Target, the defective in cullin neddylation protein from Penicillium (possibly a single domain of it): MQAHAKLLRERIPQDPSLFRRVYRYAFPLSRMQGQRNLQFEIAAEQWRLFFTTDHGGVAWNTATTPWLDWWIEFLEERGKKPVNKDLWEQVEVFMRKSLEDEEMGWWSPDGAWPGALDDFVAWVQAKRGKESEMEVE

Starting binder, a nanobody of 119 residues: QVKLQESGGGLVQPGGSLRLSCASSVPASSFIFMGWYRQAPGKQRELVAGIFFYGLTNYADSVKGRFTISRDDAKNTVFLQMNSLTTEDTAVYYCNALEATPDSLDSYWGQGTQVTVSS

The predicted pose of the binder on its target:
Amino acid sequence: MQAHAKLLRERIPQDPSLFRRVYRYAFPLSRMQGQRNLQFEIAAEQWRLFFTTDHGGVAWNTATTPWLDWWIEFLEERGKKPVNKDLWEQVEVFMRKSLEDEEMGWWSPDGAWPGALDDFVAWVQAKRGKESEMEVE
Amino acid sequence: QVKLQESGGGLVQPGGSLRLSCASSVPASSFIFMGWYRQAPGKQRELVAGIFFYGLTNYADSVKGRFTISRDDAKNTVFLQMNSLTTEDTAVYYCNALEATPDSLDSYWGQGTQVTVSS
Repeated sequence: MQAHAKLLRERIPQDPSLFRRVYRYAFPLSRMQGQRNLQFEIAAEQWRLFFTTDHGGVAWNTATTPWLDWWIEFLEERGKKPVNKDLWEQVEVFMRKSLEDEEMGWWSPDGAWPGALDDFVAWVQAKRGKESEMEVE
Repeated sequence: QVKLQESGGGLVQPGGSLRLSCASSVPASSFIFMGWYRQAPGKQRELVAGIFFYGLTNYADSVKGRFTISRDDAKNTVFLQMNSLTTEDTAVYYCNALEATPDSLDSYWGQGTQVTVSS
């Protein structure tokens, strides 16, 4: 491993502005020629790299909530739809807020989130409700 | 100043192979992305293959399985191994590198190397 490449992998997770710039530029670089949107499979592969620490990303899965795994599972259940630019960019914003407050006190239905993320919040709340019922029983 | 120099182009018969090289005047690990683009006469330049700083590669559908991008940071060089070439691969191939700073994304290009696939 080259020393300079290792430093980039260390710098990106420590600098949110640098992370965001690299993350946002990955969208046009990963699109198929002539497509406005990113295919689901490509987006999922990129999210697994950006939202884990193995390759210089930021971990989104936490000890209490497997956010990345749940996001991918949710999108698979939703039909693996193509990912537009706004959703791509807002997933990183959502990731940061979810890590600050995993109970999602920062979210409201009046917010300006893409519909897929509003639906994901409802999906997470339902998933947590089911897990609580299982633990009691 | 960042300079990118392509080499390895030339004339090859269908089914043949070529290996393109792109040498950087600065450490190749300085770039968040390096890629190969190509432009055939009368067509728009298109991304052929790219490699991100974390090692993920992507490829145009037309070259997937036939072309391989790799990089050697010790030599400050990115490579494009091109196998099973067809006449549709004839183009000028350009090396591209992207540098991210807190304020901008700076793009650098080589002058290009001609690849001609002809019987």

The site is a largely helical surface where the target's hydrophobic Leu8, Ile12, Val22, Tyr25, Leu29, Leu49 and Phe50 lie among polar residues such as Arg9, Arg21 and Gln46. All three of the nanobody's CDR loops reach it. Residues are numbered sequentially along each chain, not by an antibody scheme, and all replacements are in the binder. Every structure and every gain, loss or tie described here is computed, not measured.

## Variant 1

p.Thr101Ile leaves predicted binding about the same. In CDR3, Thr101 hydrogen-bonds to target Arg21 through its backbone, whereas isoleucine only grazes that residue. The bond appears dispensable, and the starting design remains the current lead.

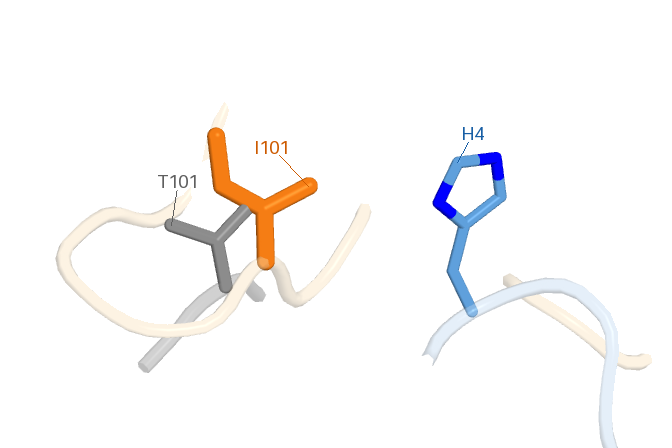
p.Thr101Ile near target His4, with the old side chain in gray, the new one in orange and the target in blue. Each close-up shows one of several predicted models, with close polar atoms joined by dashes; the text counts only contacts that most of the models share.

## Variant 2

Predicted binding is weaker with p.Phe33Met/p.Leu56Ile/p.Leu105Gly, which is not kept. The original residues, one per CDR, cover target Leu29, Glu45/Leu49 and Arg21/Tyr25, respectively. The variant cannot be placed reliably on the target. Disturbing three packing sites at once may be too much, but no single replacement can be blamed.

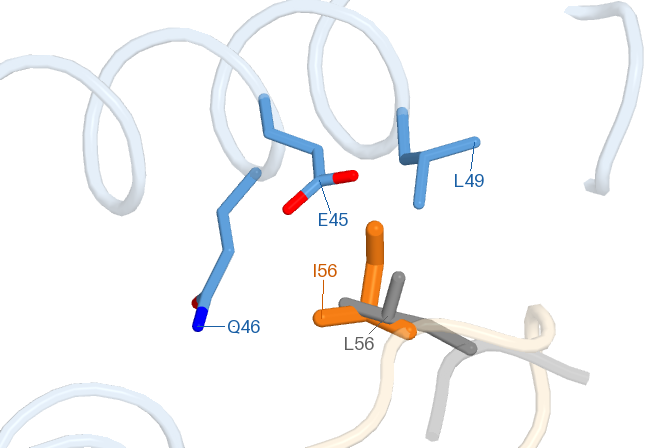
p.Leu56Ile with target Glu45, Gln46 and Leu49.

## Variant 3

p.Phe53Trp makes no appreciable difference to predicted affinity and is set aside. This CDR2 phenylalanine lies against target Leu8, Arg9 and Ile12. Tryptophan gives up Arg9 but reaches Val22 and Phe50, so the hydrophobic pocket seems to accept a larger ring without rewarding it.

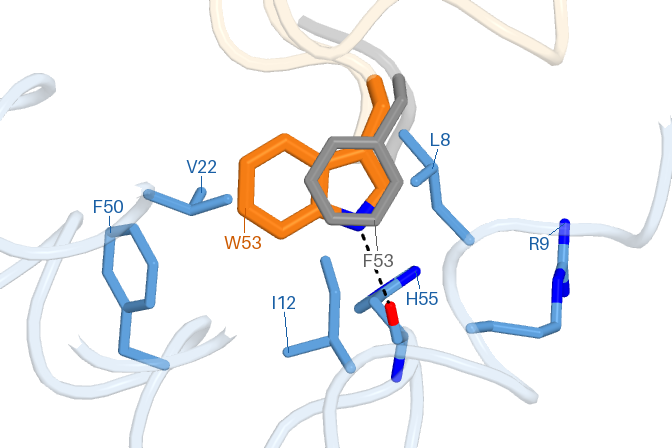
p.Phe53Trp among target Leu8, Arg9, Ile12, Val22, Phe50 and His55.

## Variant 4

With p.Ser29Tyr, computed binding holds level and the current lead stands. Ser29 in CDR1 rests against target His4 and Ala5, and tyrosine against Ala5 and Leu7. The ring apparently trades one contact near the target's N-terminus for another of similar value.

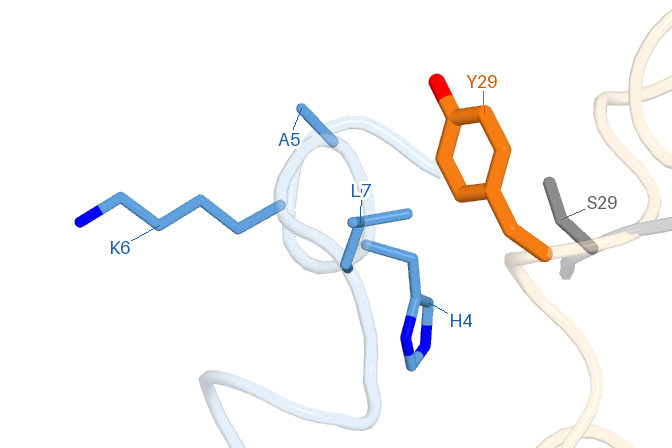
p.Ser29Tyr beside target His4, Ala5, Lys6 and Leu7.

## Variant 5

p.Ser104Gln is predicted to be neutral and is not adopted. Serine and glutamine at this CDR3 position both make only glancing contact with target Arg21, so the longer amide finds no firm partner. The neighboring binder Leu105 loses its own Arg21 contact at no evident cost.

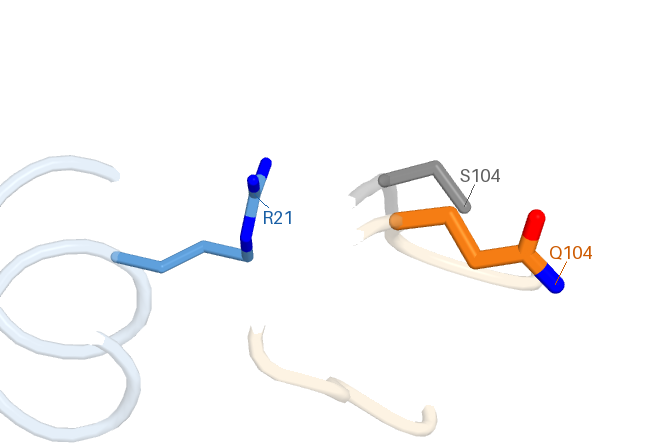
p.Ser104Gln with target Arg21.

## Variant 6

Predicted affinity is essentially unchanged by p.Ser29Asp, so serine stays. Aspartate gives up the contacts with target His4 and Ala5 and merely brushes Leu7 and Leu8. Binder Arg71 also comes close to the like-charged target Arg9, but these changes carry no clear net penalty.

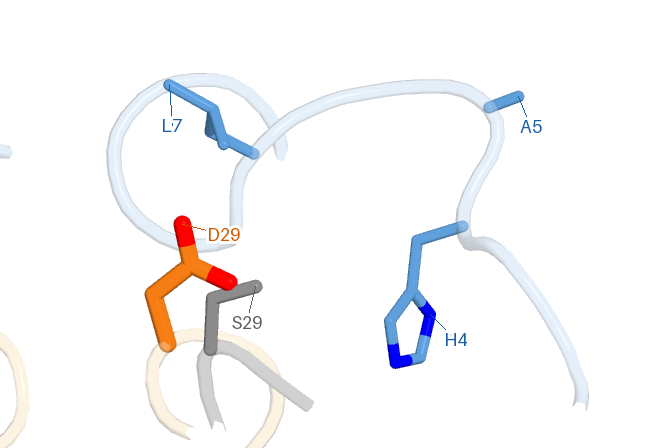
p.Ser29Asp near target His4, Ala5 and Leu7.

## Variant 7

p.Ile32Leu is predicted to stabilize the complex and becomes the current lead. Isoleucine in CDR1 contacts only target Val22, while leucine spans Val22, Tyr25 and Leu29. Moving the branch one carbon farther from the backbone probably fits this hydrophobic helix face better. Binder Val26, Phe53 and Pro102 also gain contacts with target His4, Phe50 and Leu18, respectively, while binder Leu105 slips off Arg21.

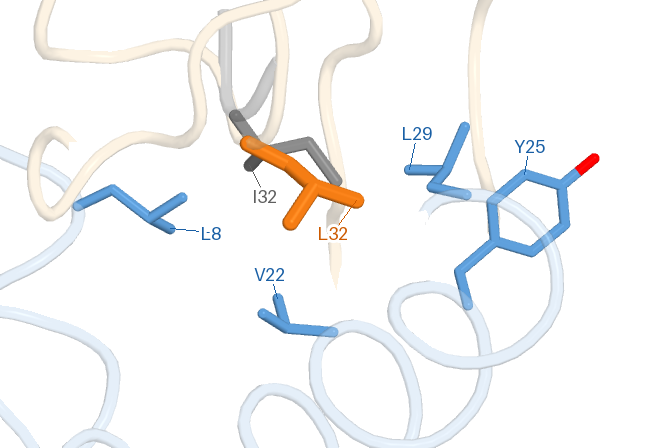
p.Ile32Leu with target Leu8, Val22, Tyr25 and Leu29.

## Variant 8

Computed binding goes up with p.Val26Asp, which is carried forward alongside Leu32. Valine in CDR1 leans on target His4, yet aspartate has no persistent partner in this model, so direct contacts do not explain the gain. A negative charge may suit the target's basic N-terminal segment.

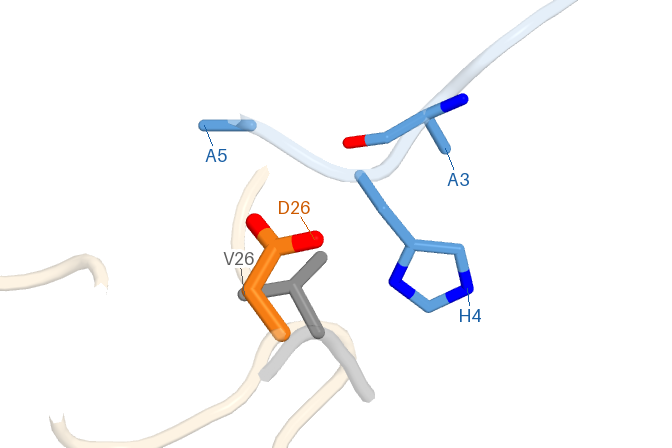
p.Val26Asp near target Ala3, His4 and Ala5.

## Variant 9

p.Leu32Phe/p.Phe33Met/p.Asp103Ser makes predicted binding much weaker and is dropped. Phe32 retains leucine's partners and adds target Ala26, but Met33 fails to hold the contact that Phe33 makes with target Leu29. Position 103 only skims target Arg21 either way. Binder Phe52 also loses Ala26, and binder Leu98 loses Tyr25 and Leu29. Packing around target Leu29 seems to suffer, although the replacements cannot be judged separately.

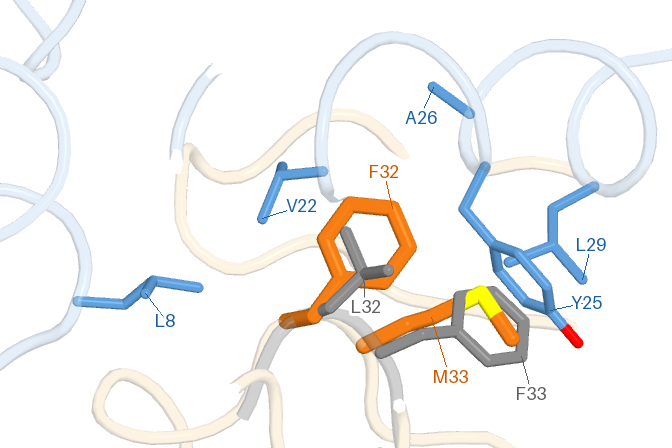
p.Leu32Phe/p.Phe33Met with target Leu8, Val22, Tyr25, Ala26 and Leu29.

## Variant 10

Predicted affinity is far lower with p.Leu105Lys, and leucine is retained. In the current lead, this CDR3 residue lies against target Arg21 and Tyr25, whereas lysine makes only faint contact with Tyr25. Binder Leu98 and Pro102 also lose target Leu29 and Leu18. The likely cost is lost hydrophobic cover, perhaps compounded by a positive charge near Arg21.

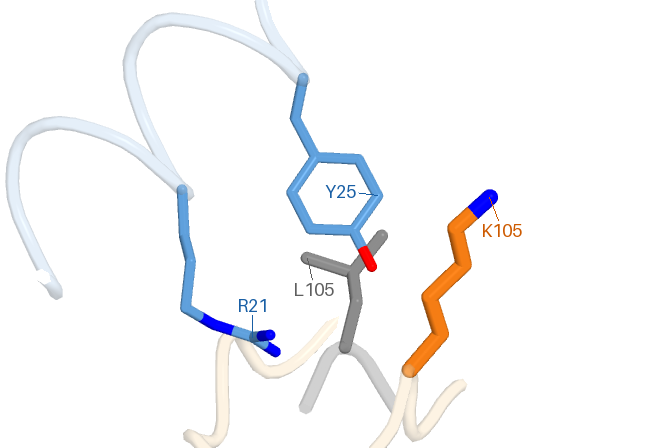
p.Leu105Lys beside target Arg21 and Tyr25.

## Variant 11

p.Leu32Arg is predicted to destabilize the complex severely and is rejected. Leucine sits against target Val22, Tyr25 and Leu29, but with arginine no dependable binding arrangement emerges. A long, charged side chain is probably costly to bury on this nonpolar patch.

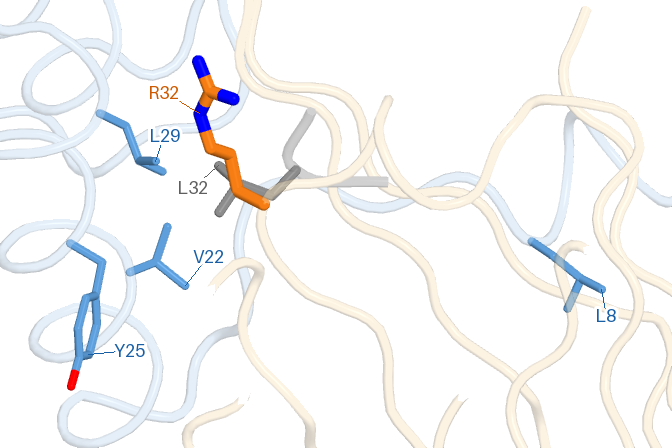
p.Leu32Arg with target Leu8, Val22, Tyr25 and Leu29.

## Variant 12

Computed binding goes down sharply with p.Phe31Gly, leaving the current lead in place. Phe31 in CDR1 hardly meets target Leu8, and glycine only brushes His4 and Leu8, yet the binder shifts on the target. Binder Leu32, Leu98 and Pro102 lose target Tyr25, Leu29 and Leu18, respectively. A new backbone hydrogen bond from binder Phe53 to Arg9 and a contact from binder Asp73 to Gln2 do not compensate. The ring may support the loop's shape, which flexible glycine would not.

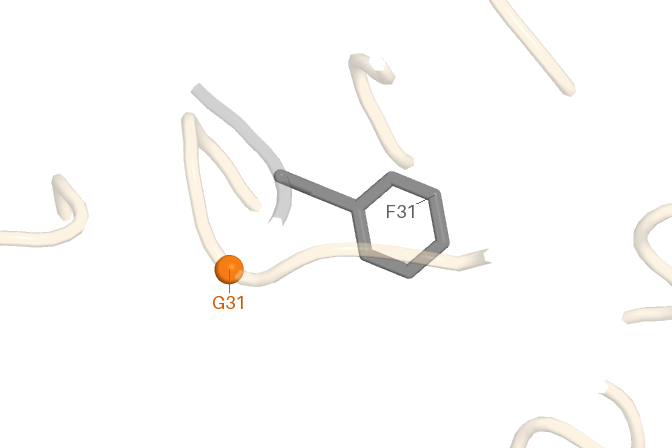
p.Phe31Gly, with no target residue close enough to be drawn.

## Variant 13

With p.Tyr54His, predicted binding is stronger, and this variant takes over as the current lead. Both CDR2 side chains hydrogen-bond to target Gln46 and lie against Leu49 and Phe50, but histidine drops the contact with His55. No added contact accounts for the gain, though the smaller polar ring may fit more comfortably.

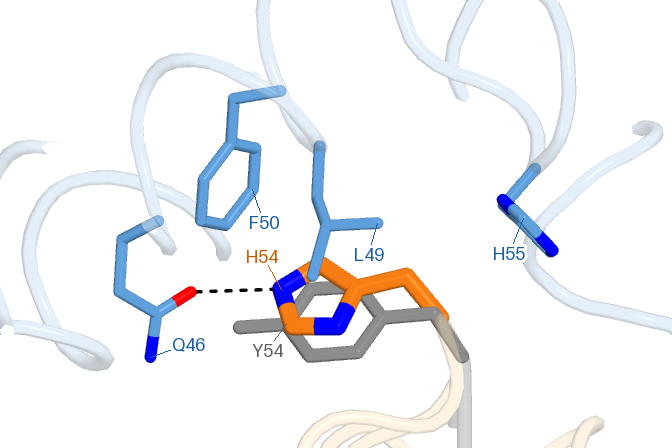
p.Tyr54His with target Gln46, Leu49, Phe50 and His55.

## Variant 14

p.Ser29Arg gives a much lower predicted affinity and is discarded. In the current lead, Ser29 forms a backbone-to-backbone hydrogen bond with target Leu8, whereas arginine holds no lasting contact. Binder Pro27 and Leu32 lose target Leu7 and Leu29, although binder His54 gains His55. Tyrosine and aspartate are tolerated here in the starting design, so positive charge near target Lys6 and Arg9, or the altered seating of CDR1, is a likelier cause than bulk alone.

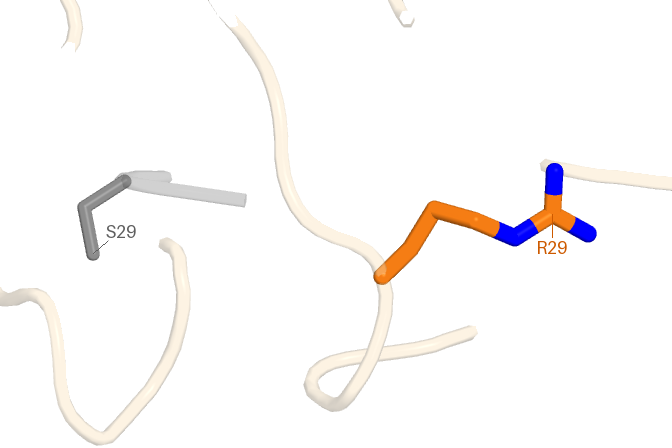
p.Ser29Arg, with the previous binder superimposed on the new pose and no target residue close enough to be drawn.

## Variant 15

Predicted binding is far weaker with p.Phe53Tyr, so phenylalanine stays. Tyrosine keeps the contacts with target Leu8, Arg9, Ile12, Val22 and Phe50, and adds hydrogen bonds to the Gly56 backbone and, through its own backbone, to Arg9. Binder Asp73 gains a salt bridge with Arg9, and binder His54 meets His55.

CDR1, however, loosens: Pro27 loses target Leu7, Ser29 its bond with Leu8, and Leu32 its contact with Leu29. Since the larger tryptophan is tolerated in the starting design, accommodating the hydroxyl may be what pulls the binder out of register.

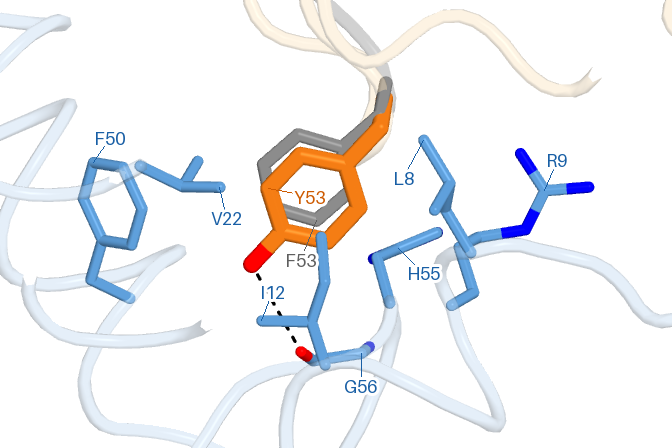
p.Phe53Tyr among target Leu8, Arg9, Ile12, Val22, Phe50, His55 and Gly56.

## Variant 16

p.Leu98Asn/p.Ala100Val/p.Ser104Gly raises predicted affinity and becomes the current lead. In CDR3, Asn98 gives up leucine's contacts with target Tyr25 and Leu29. Val100 exchanges alanine's backbone hydrogen bond to target Arg11 for packing against Arg21 and Val22, and position 104 moves from grazing Arg21 to grazing Tyr25.

Elsewhere, binder Leu32 trades target Val22 for Ala26, Phe52 gains target Ser30, and His54 gains His55. Binder Phe53 loses Arg9, and Asn58 loses its hydrogen bond to the target Leu29 backbone. Valine's added nonpolar surface is a plausible contributor, but the gain belongs to the three replacements together.

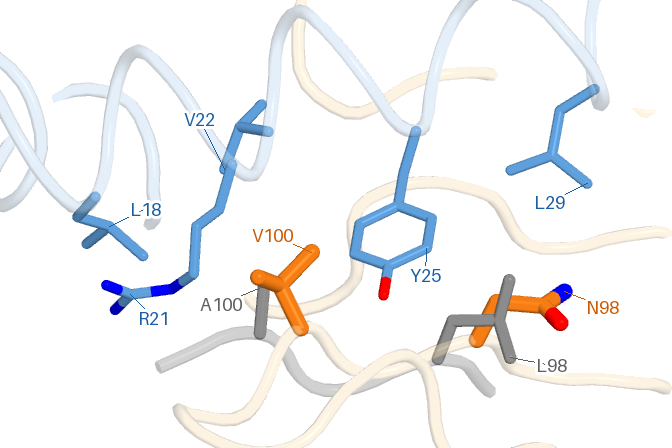
p.Leu98Asn/p.Ala100Val with target Leu18, Arg21, Val22, Tyr25 and Leu29.

## Variant 17

Computed binding falls steeply with p.His54Val, which is not retained. Valine preserves the contacts with target Leu49 and His55, including a backbone hydrogen bond to the latter, but loses Phe50 and the hydrogen bond to Gln46. Binder Leu32 also loses target Ala26. Tyrosine and histidine both offer a ring and a polar group, and this position appears to need that combination.

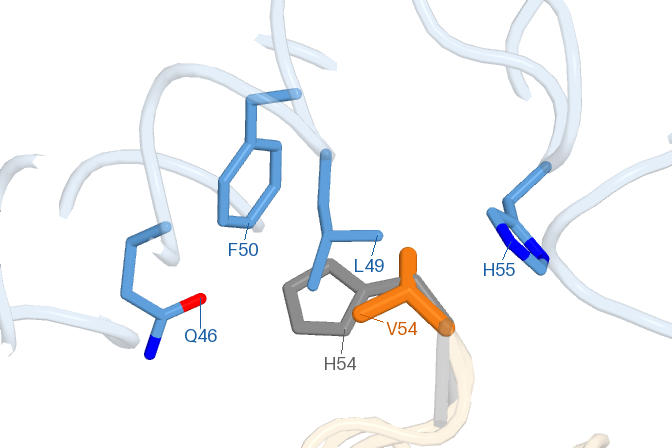
p.His54Val with target Gln46, Leu49, Phe50 and His55.

## The resulting design

Variant 16 is the best design overall and carries p.Val26Asp/p.Ile32Leu/p.Tyr54His/p.Leu98Asn/p.Ala100Val/p.Ser104Gly. Its predicted binding is far stronger than that of the starting nanobody, and its interface is modeled with confidence.

Final sequence: QVKLQESGGGLVQPGGSLRLSCASSDPASSFLFMGWYRQAPGKQRELVAGIFFHGLTNYADSVKGRFTISRDDAKNTVFLQMNSLTTEDTAVYYCNANEVTPDGLDSYWGQGTQVTVSS

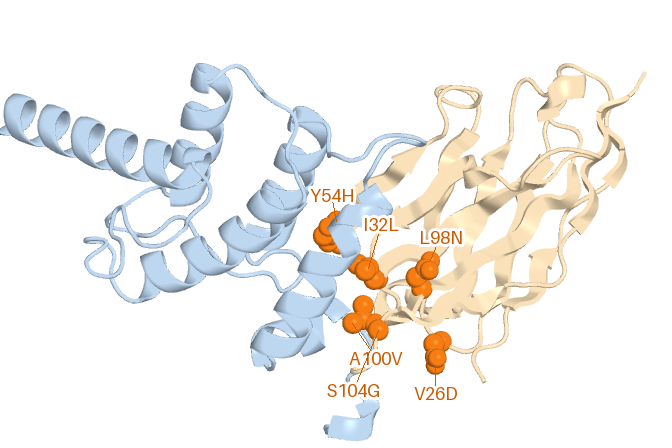
The whole final complex, with the target in pale blue, the binder in pale orange and the side chains that differ from the start as orange spheres.

The predictions favor a hydrophobic center with a few well-placed polar contacts. Binder Leu32, Phe33 and Phe52 converge on target Leu29, with leucine preferred to isoleucine at position 32. Position 53 suits an aromatic ring without a hydroxyl, set among target Leu8, Ile12, Val22 and Phe50. Position 54 does best with histidine, a compact ring that hydrogen-bonds to target Gln46, while binder Leu56 covers Glu45, Gln46 and Leu49. In CDR3, nonpolar Val100 meets target Arg21 and Val22, and Leu105 covers Tyr25.

Along the target's N-terminal segment, the models favor aspartate at binder position 26, which forms a salt bridge with Lys6 in the final complex. They also favor keeping binder Ser29, with its backbone bond to Leu8, and Phe31, despite its slight direct contact. They disfavor positive charge at positions 29, 32 and 105, glycine at 31, tyrosine at 53 and valine at 54. Extra hydrogen bonds bring no predicted benefit when they come at the expense of CDR1's fit against the target.